User: The target is a tetratricopeptide repeat protein from Cystobacterineae.

Target sequence: MGTVRLRTREAWRSLESLEQHSLTPPQRAQVDALRVRVREAAEALGATVQRALYDAWRGNHRGVAKCLEAGLTAEQLESLRREFLARRPQAMGTARIHFQTGGALERDGQLSQALDQYERGLKLAPLEVDMLQRYRRLRRVLGGRATAPTGHERARSP

Starting minibinder: DSDFDFIKSFFIKTYLEWVKLVLKQVRSLVNQMPPDSPLAKALINFMKIYLKDAKEELKEFLSR

Backbone model:
């Protein structure tokens, strides 16, 4: 019994006991929202989020995507973004160029080239959520059309 | 090693921000009701227990 994992802990039981009170409809809505918040915090900050944070710190933008899917926001990731860039002060300037170039190519209809630019930017600054969302949206669009990269796009490597 | 220390520090900071959001929501609720109401007292008690549980969660995390 002393080894019981207390996820059903005193806090959760205390929260459930609130429903034994006579709640007005506004009070019930607020208590329900509180229960959702407590559950989300427990789910979003578990082992999956810990792995995703390690991946994101090592430059893997898929780790950032997993953090967002688990309920973390760009605002909550902001301190991680700042620390990453502080250790790589030249990365943001180059990443910004890729982001701007990708945006221009996207407006011009050059979607494969835009995707390449966004990917290059994300390799330098994986925690740039705006660029990540454009990259993932564009990748889904191109994946649905089975568009293959051309040799020109590969020749752009440094 | 130092990457593990930083990630642990970031996780602690992020978890505490979530704990703070829970507490802010409880305080907002309590402020909307009479301070001597049974519901207000139950919410304050939940807040105390939640902080205790959060501290134990962080302690367990740091021991690994």

Advisor: All structures and binding effects here are computed, not measured.

User: The binder's Glu57 forms a salt bridge with the target's Arg9. Is predicted binding enhanced by Glu57Asn?

Advisor: Yes, enhanced. Asn57 rests against the target's Leu6 and Arg7 and hydrogen-bonds to the Arg7 backbone. A shorter, neutral side chain probably fits better here. This becomes the working design.

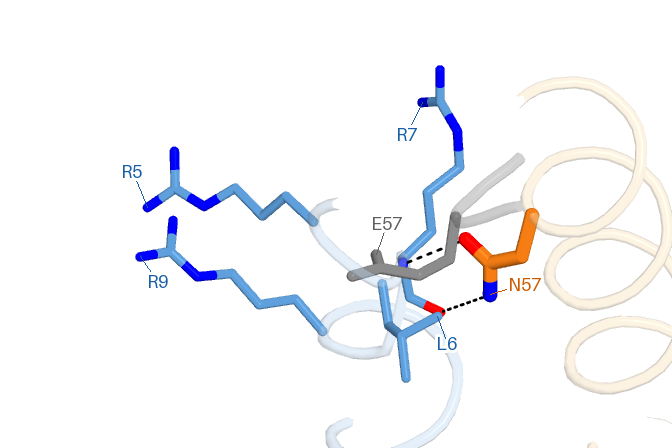
Glu57Asn near the target's Leu6, Arg7 and Arg9, with the old side chain gray, the new one orange and target residues blue. Only one of the repeated predictions is pictured each time, with dashes for its possible hydrogen bonds; the description keeps to bonds found in a majority of the models.

User: Phe4 touches the target's Met1 and Tyr54, Phe10 its Leu53, Gln76, Leu77 and Leu80, and Glu60 its Val4. Good or bad for predicted binding: Phe4Ser, Phe10Arg and Glu60Asp?

Advisor: Very bad. Asp60 pairs with the target's Arg7, but Ser4 and Arg10 find no stable partners, and the binder shifts. Losing two aromatic rings, one from a leucine-rich patch, is the likely cost.

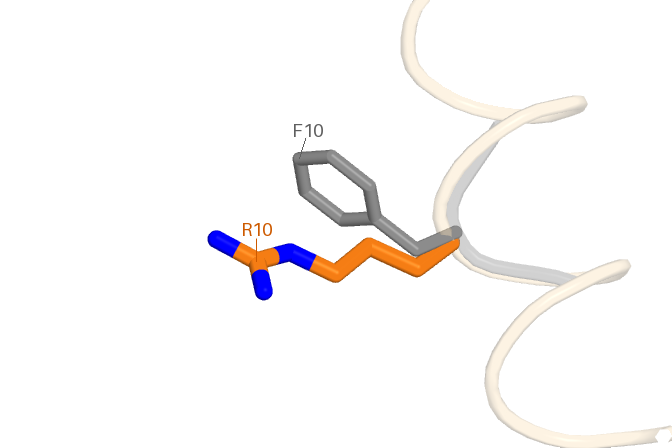
Phe10Arg, with the old binder laid onto the new pose and no target residue near enough to draw.

User: Phe6 lies against the target's Trp57, Leu80 and Glu83, Ala42 grazes its Ser14, Leu18 and His21, and Asn57 holds its Arg7 backbone. Do Phe6Leu, Ala42Pro and Asn57His hurt binding?

Advisor: Yes, they are predicted to hurt severely, and no reliable pose emerges. Proline may disrupt the binder's second helix, though any of the three could contribute.

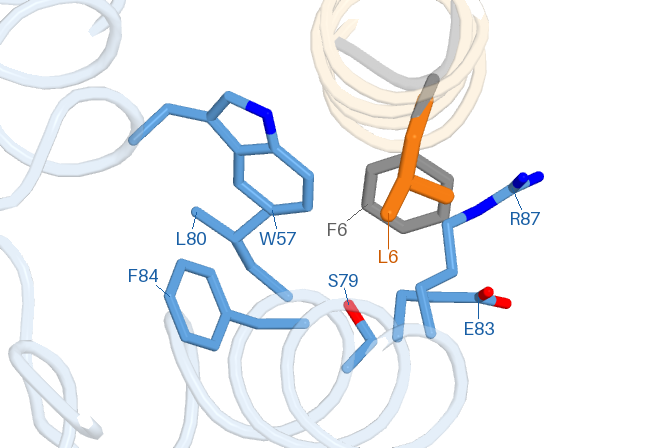
Phe6Leu near the target's Trp57, Leu80 and Glu83.

User: Lys52 makes a salt bridge with the target's Glu10. Does Lys52Ala enhance modelled binding?

Advisor: No, it is essentially unaltered. Ala52 keeps no lasting contact, so the bridge seems to be worth little, as is common for exposed charge pairs. The working design keeps Lys52.

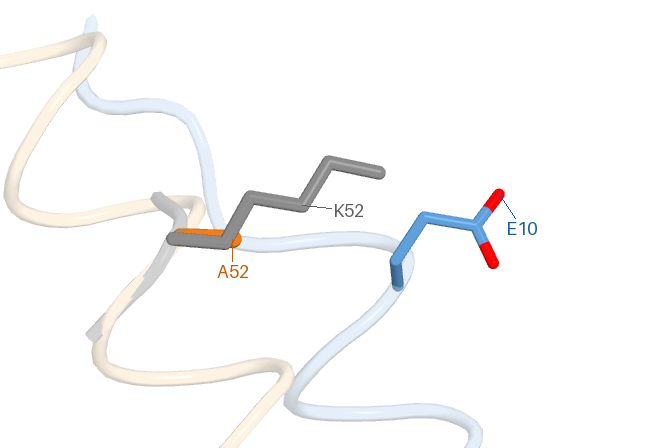
Lys52Ala beside the target's Glu10.

User: Phe11 contacts the target's Leu45, Gln50 and Leu53, Trp18 its Arg37, Glu40, Ala41 and Leu45, and Leu29 its Gln30. Are Phe11Ile, Trp18Arg and Leu29Phe good or bad for binding?

Advisor: Good, by prediction. Ile11 keeps the same partners. Arg18 hydrogen-bonds to the target's Glu40 backbone and touches Ala41, while Phe29 spreads across its Gln27, Gln30 and Val31. The added hydrogen bond and broader ring contact may both help, but their effects are inseparable. All three enter the working design.

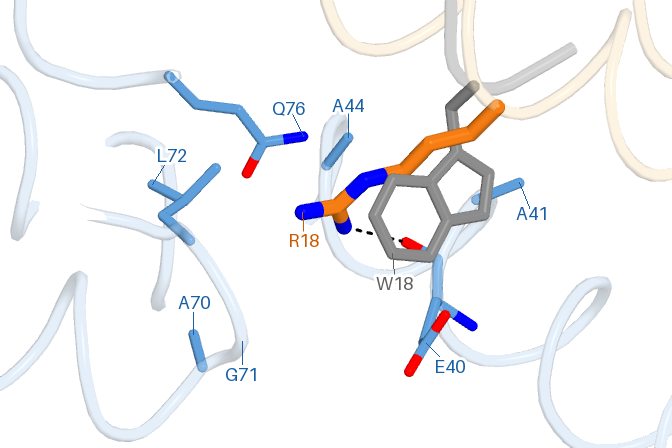
Trp18Arg near the target's Glu40, Ala41 and Ala70.

User: Besides Arg18's backbone bond, the binder has Val26 on the target's Leu34 and Glu60 now paired with its Arg7. Do Arg18Tyr, Val26Ile and Glu60Asn hurt predicted binding?

Advisor: Yes, greatly. The complex cannot be modelled with confidence. Losing both charged side chains may matter, but there are no contacts to test that against.

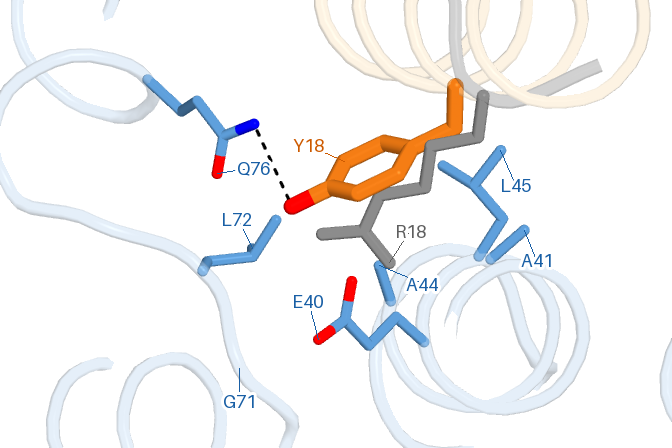
Arg18Tyr near the target's Glu40, Ala41 and Ala44.

User: Val26 sits on the target's Leu34. Is predicted binding enhanced by Val26Thr alone?

Advisor: No, it stays about level. Threonine, similar in shape but more polar, only brushes Leu34, suggesting that this contact contributes little. Val26 stays.

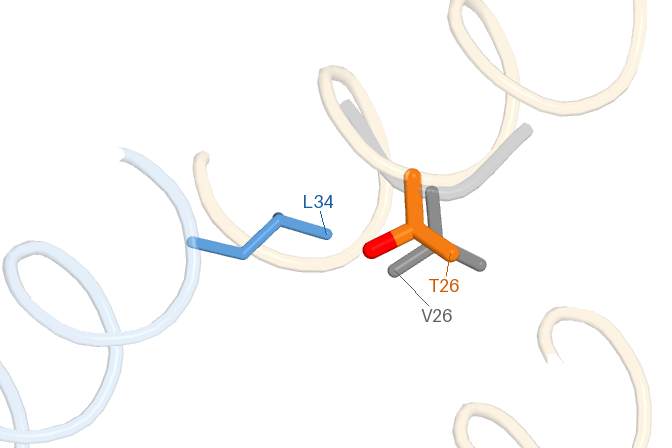
Val26Thr beside the target's Leu34.

User: Ile11 meets the target's Leu45, Gln50 and Leu53, Thr14 skims its Ala44 and Leu72, and Glu60 pairs with its Arg7. Good or bad for binding: Ile11Met, Thr14Val and Glu60Asp?

Advisor: Good, in the predictions. Met11 and Asp60 keep their partners, and Val14 settles against the target's Ala44 and Leu72. Trading a hydroxyl for a methyl plausibly suits that nonpolar patch, though no change is isolated. The working design takes all three.

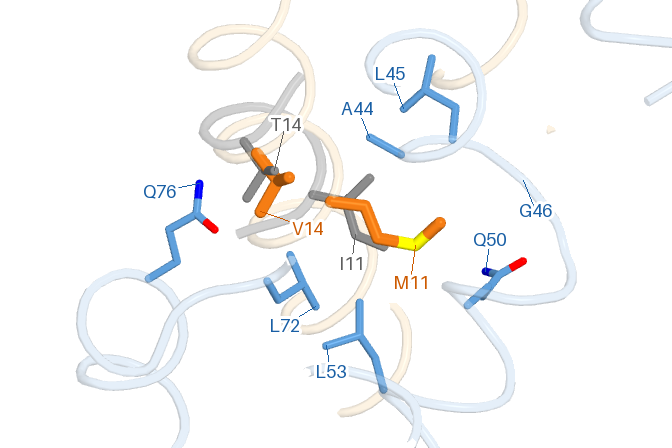
Ile11Met and Thr14Val near the target's Ala44, Leu45, Gln50, Leu53 and Leu72.

User: Val26 still touches the target's Leu34. Does Val26Thr hurt this working design?

Advisor: No, predicted binding is essentially unchanged. The contact again loosens at no apparent cost, and valine is retained.

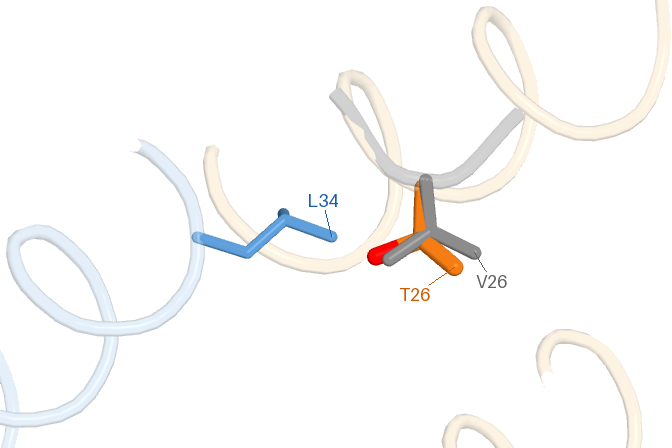
Val26Thr next to the target's Leu34.

User: Pro38 only grazes the target's His21. Is binding enhanced by Pro38Lys?

Advisor: No, it is expected to be much the same. Lysine makes equally faint contact, probably because this position lies at the rim of the interface. Pro38 stays.

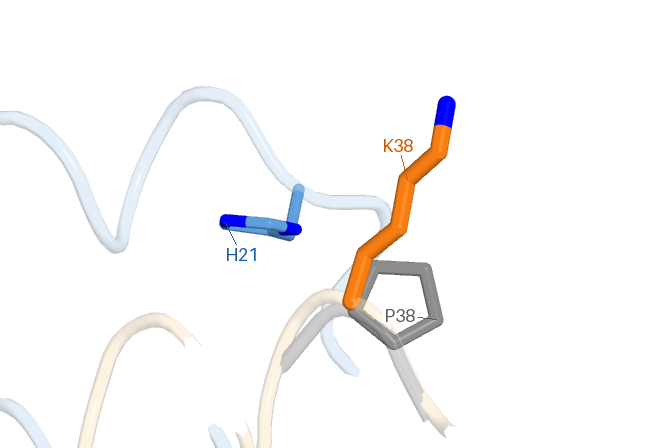
Pro38Lys beside the target's His21.

User: Glu17 hydrogen-bonds to the target's Gln76, Ile49 lies on its Glu10 and Ala11, and Asn57 on its Arg7. Good or bad for predicted binding: Glu17Arg, Ile49Leu and Asn57Ser?

Advisor: Neither good nor bad. Leu49 keeps both partners, while Arg17 and Ser57 hardly reach the target. A new hydrogen bond from the binder's Arg64 to the target's Leu45 backbone may offset the losses. None is carried forward.

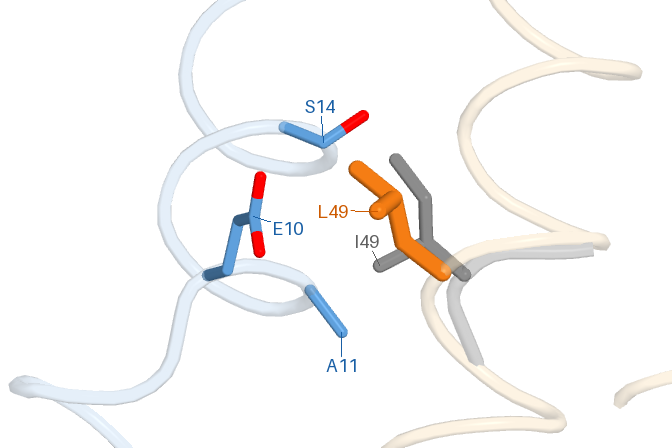
Ile49Leu near the target's Glu10, Ala11 and Ser14.

User: Phe6 covers the target's Trp57, Leu80 and Glu83, Leu43 its Leu18, and Phe46 its Ala11, Ser14, Leu15 and Leu34. Do Phe6Met, Leu43Phe and Phe46Val hurt binding?

Advisor: Yes, the predicted harm is large, with no dependable pose. All three remain hydrophobic, so shape may be the issue: two broad rings vanish and another appears where leucine fitted.

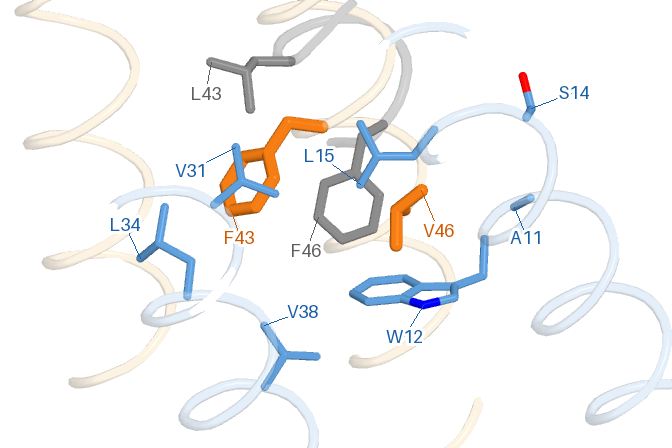
Phe46Val and Leu43Phe near the target's Ala11, Ser14, Leu15 and Leu34.

User: Phe6 has those same partners, Phe29 contacts the target's Gln27, Gln30 and Val31, and Asp60 its Arg7. Is modelled binding enhanced by Phe6Asn, Phe29Tyr and Asp60Gln?

Advisor: No, diminished. Asn6 scarcely reaches the target's Trp57, Tyr29 lies on its Gln30 and Leu34, and Gln60 swaps the salt bridge for a hydrogen bond to its Arg9. Lost packing at position 6 is a plausible cause, though the others may share it.

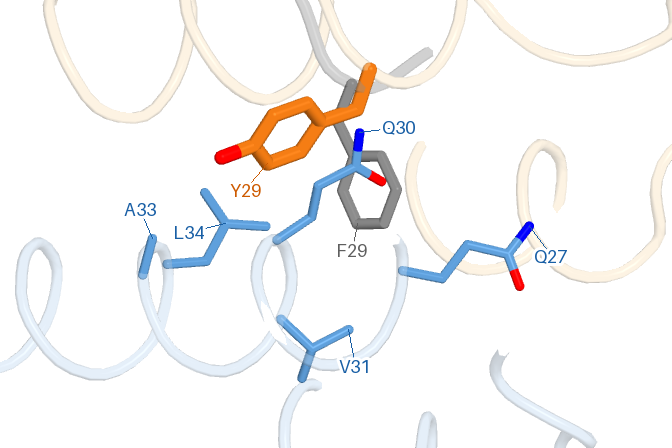
Phe29Tyr near the target's Gln27, Gln30, Val31 and Leu34.

User: Arg18 now bonds to the backbone of the target's Glu40 and Ala70, Val22 rests on its Arg37 and Val38, and Val26 on its Leu34. Good or bad: Arg18Leu, Val22Asp and Val26Tyr?

Advisor: Very bad for predicted binding, leaving no trustworthy pose. Leucine's side chain cannot hydrogen-bond, aspartate may bury a charge against the target's Val38, and tyrosine may crowd its Leu34.

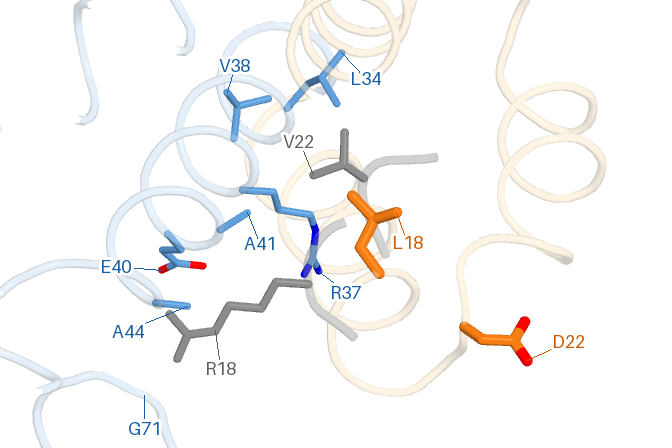
Arg18Leu and Val22Asp, laid onto the earlier design's pose, near the target's Arg37, Val38 and Glu40.

User: Lys13 brushes the target's Ser79, Gln25 touches its Leu34 and hydrogen-bonds to Arg37 and the Gln30 backbone, and Phe61 sits on its Leu45. Do Lys13Arg, Gln25Ala and Phe61Val hurt binding?

Advisor: Yes, they are predicted to hurt. Arg13 gains a hydrogen bond to the target's Ser79 and Val61 still meets its Leu45, but Ala25 loses glutamine's hydrogen bonds, which may outweigh the gain.

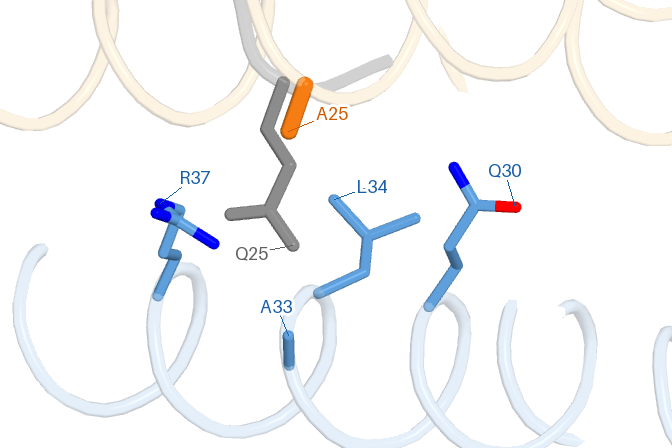
Gln25Ala near the target's Gln30, Leu34 and Arg37.

User: Phe10 contacts the target's Leu53, Gln76 and Leu77, Ala42 skims its Ser14, Leu18 and His21, and Asp60 pairs with its Arg7. Is predicted binding enhanced by Phe10Trp, Ala42Trp and Asp60Gln?

Advisor: No, diminished. Trp10 adds contacts with the target's Ser79 and Leu80, and Trp42 reaches from its Ala11 to Leu18. However, Gln60 loses the salt bridge, and the binder's Val14, Glu17 and Leu39 give up contacts. The bulky rings may be displacing their neighbors.

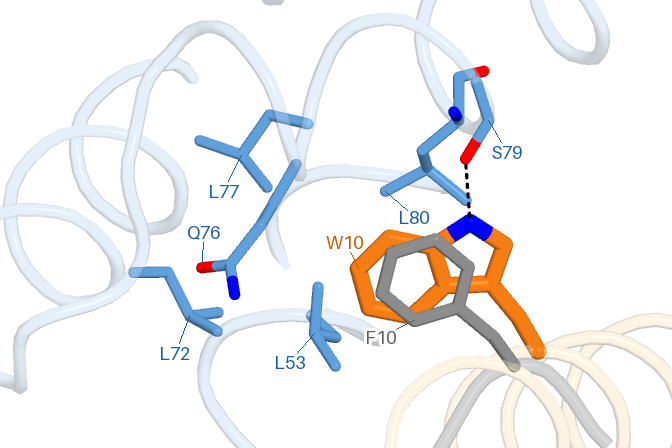
Phe10Trp near the target's Leu53, Gln76, Leu77, Ser79 and Leu80.

User: Which design is best overall, and what does this target want?

Advisor: The working design with Phe11Met, Thr14Val, Trp18Arg, Leu29Phe, Glu57Asn and Glu60Asp is best, predicted to bind far better than the start, with a confidently modelled interface.

Final sequence: DSDFDFIKSFMIKVYLERVKLVLKQVRSFVNQMPPDSPLAKALINFMKIYLKDAKENLKDFLSR

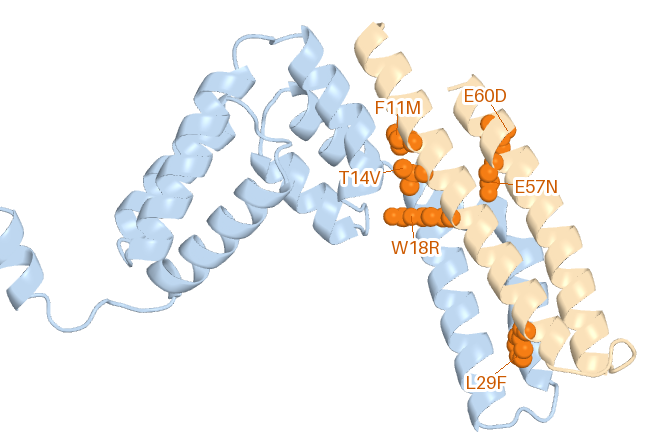
The final complex, with the target pale blue, the binder pale orange and side chains that differ from the start as orange spheres.

The predictions favor two helices with well-fitted hydrophobic faces, though most evidence comes from grouped changes. On the binder's first helix, they favor aromatic Phe6 and Phe10 on the target's Trp57 and neighboring leucines, nonpolar Met11, Val14 and Tyr15 around its Ala44 and Leu45, compact Val22 on its Val38, and Phe29 by its Val31. On the second, Leu43 and Phe46 cover the target's Leu18 and Leu15.

Among polar binder residues, they favor Arg18 and Gln25 donating hydrogen bonds to the target's backbone, and short, neutral Asn57 and acidic Asp60 beside its Arg7. Binder positions 26, 38 and 52 tolerate threonine, lysine and alanine, respectively.

The predictions argue against replacing the phenylalanines at 6, 10 and 46, putting charges on hydrophobic patches, placing proline within a helix, or adding bulk merely to gain contacts.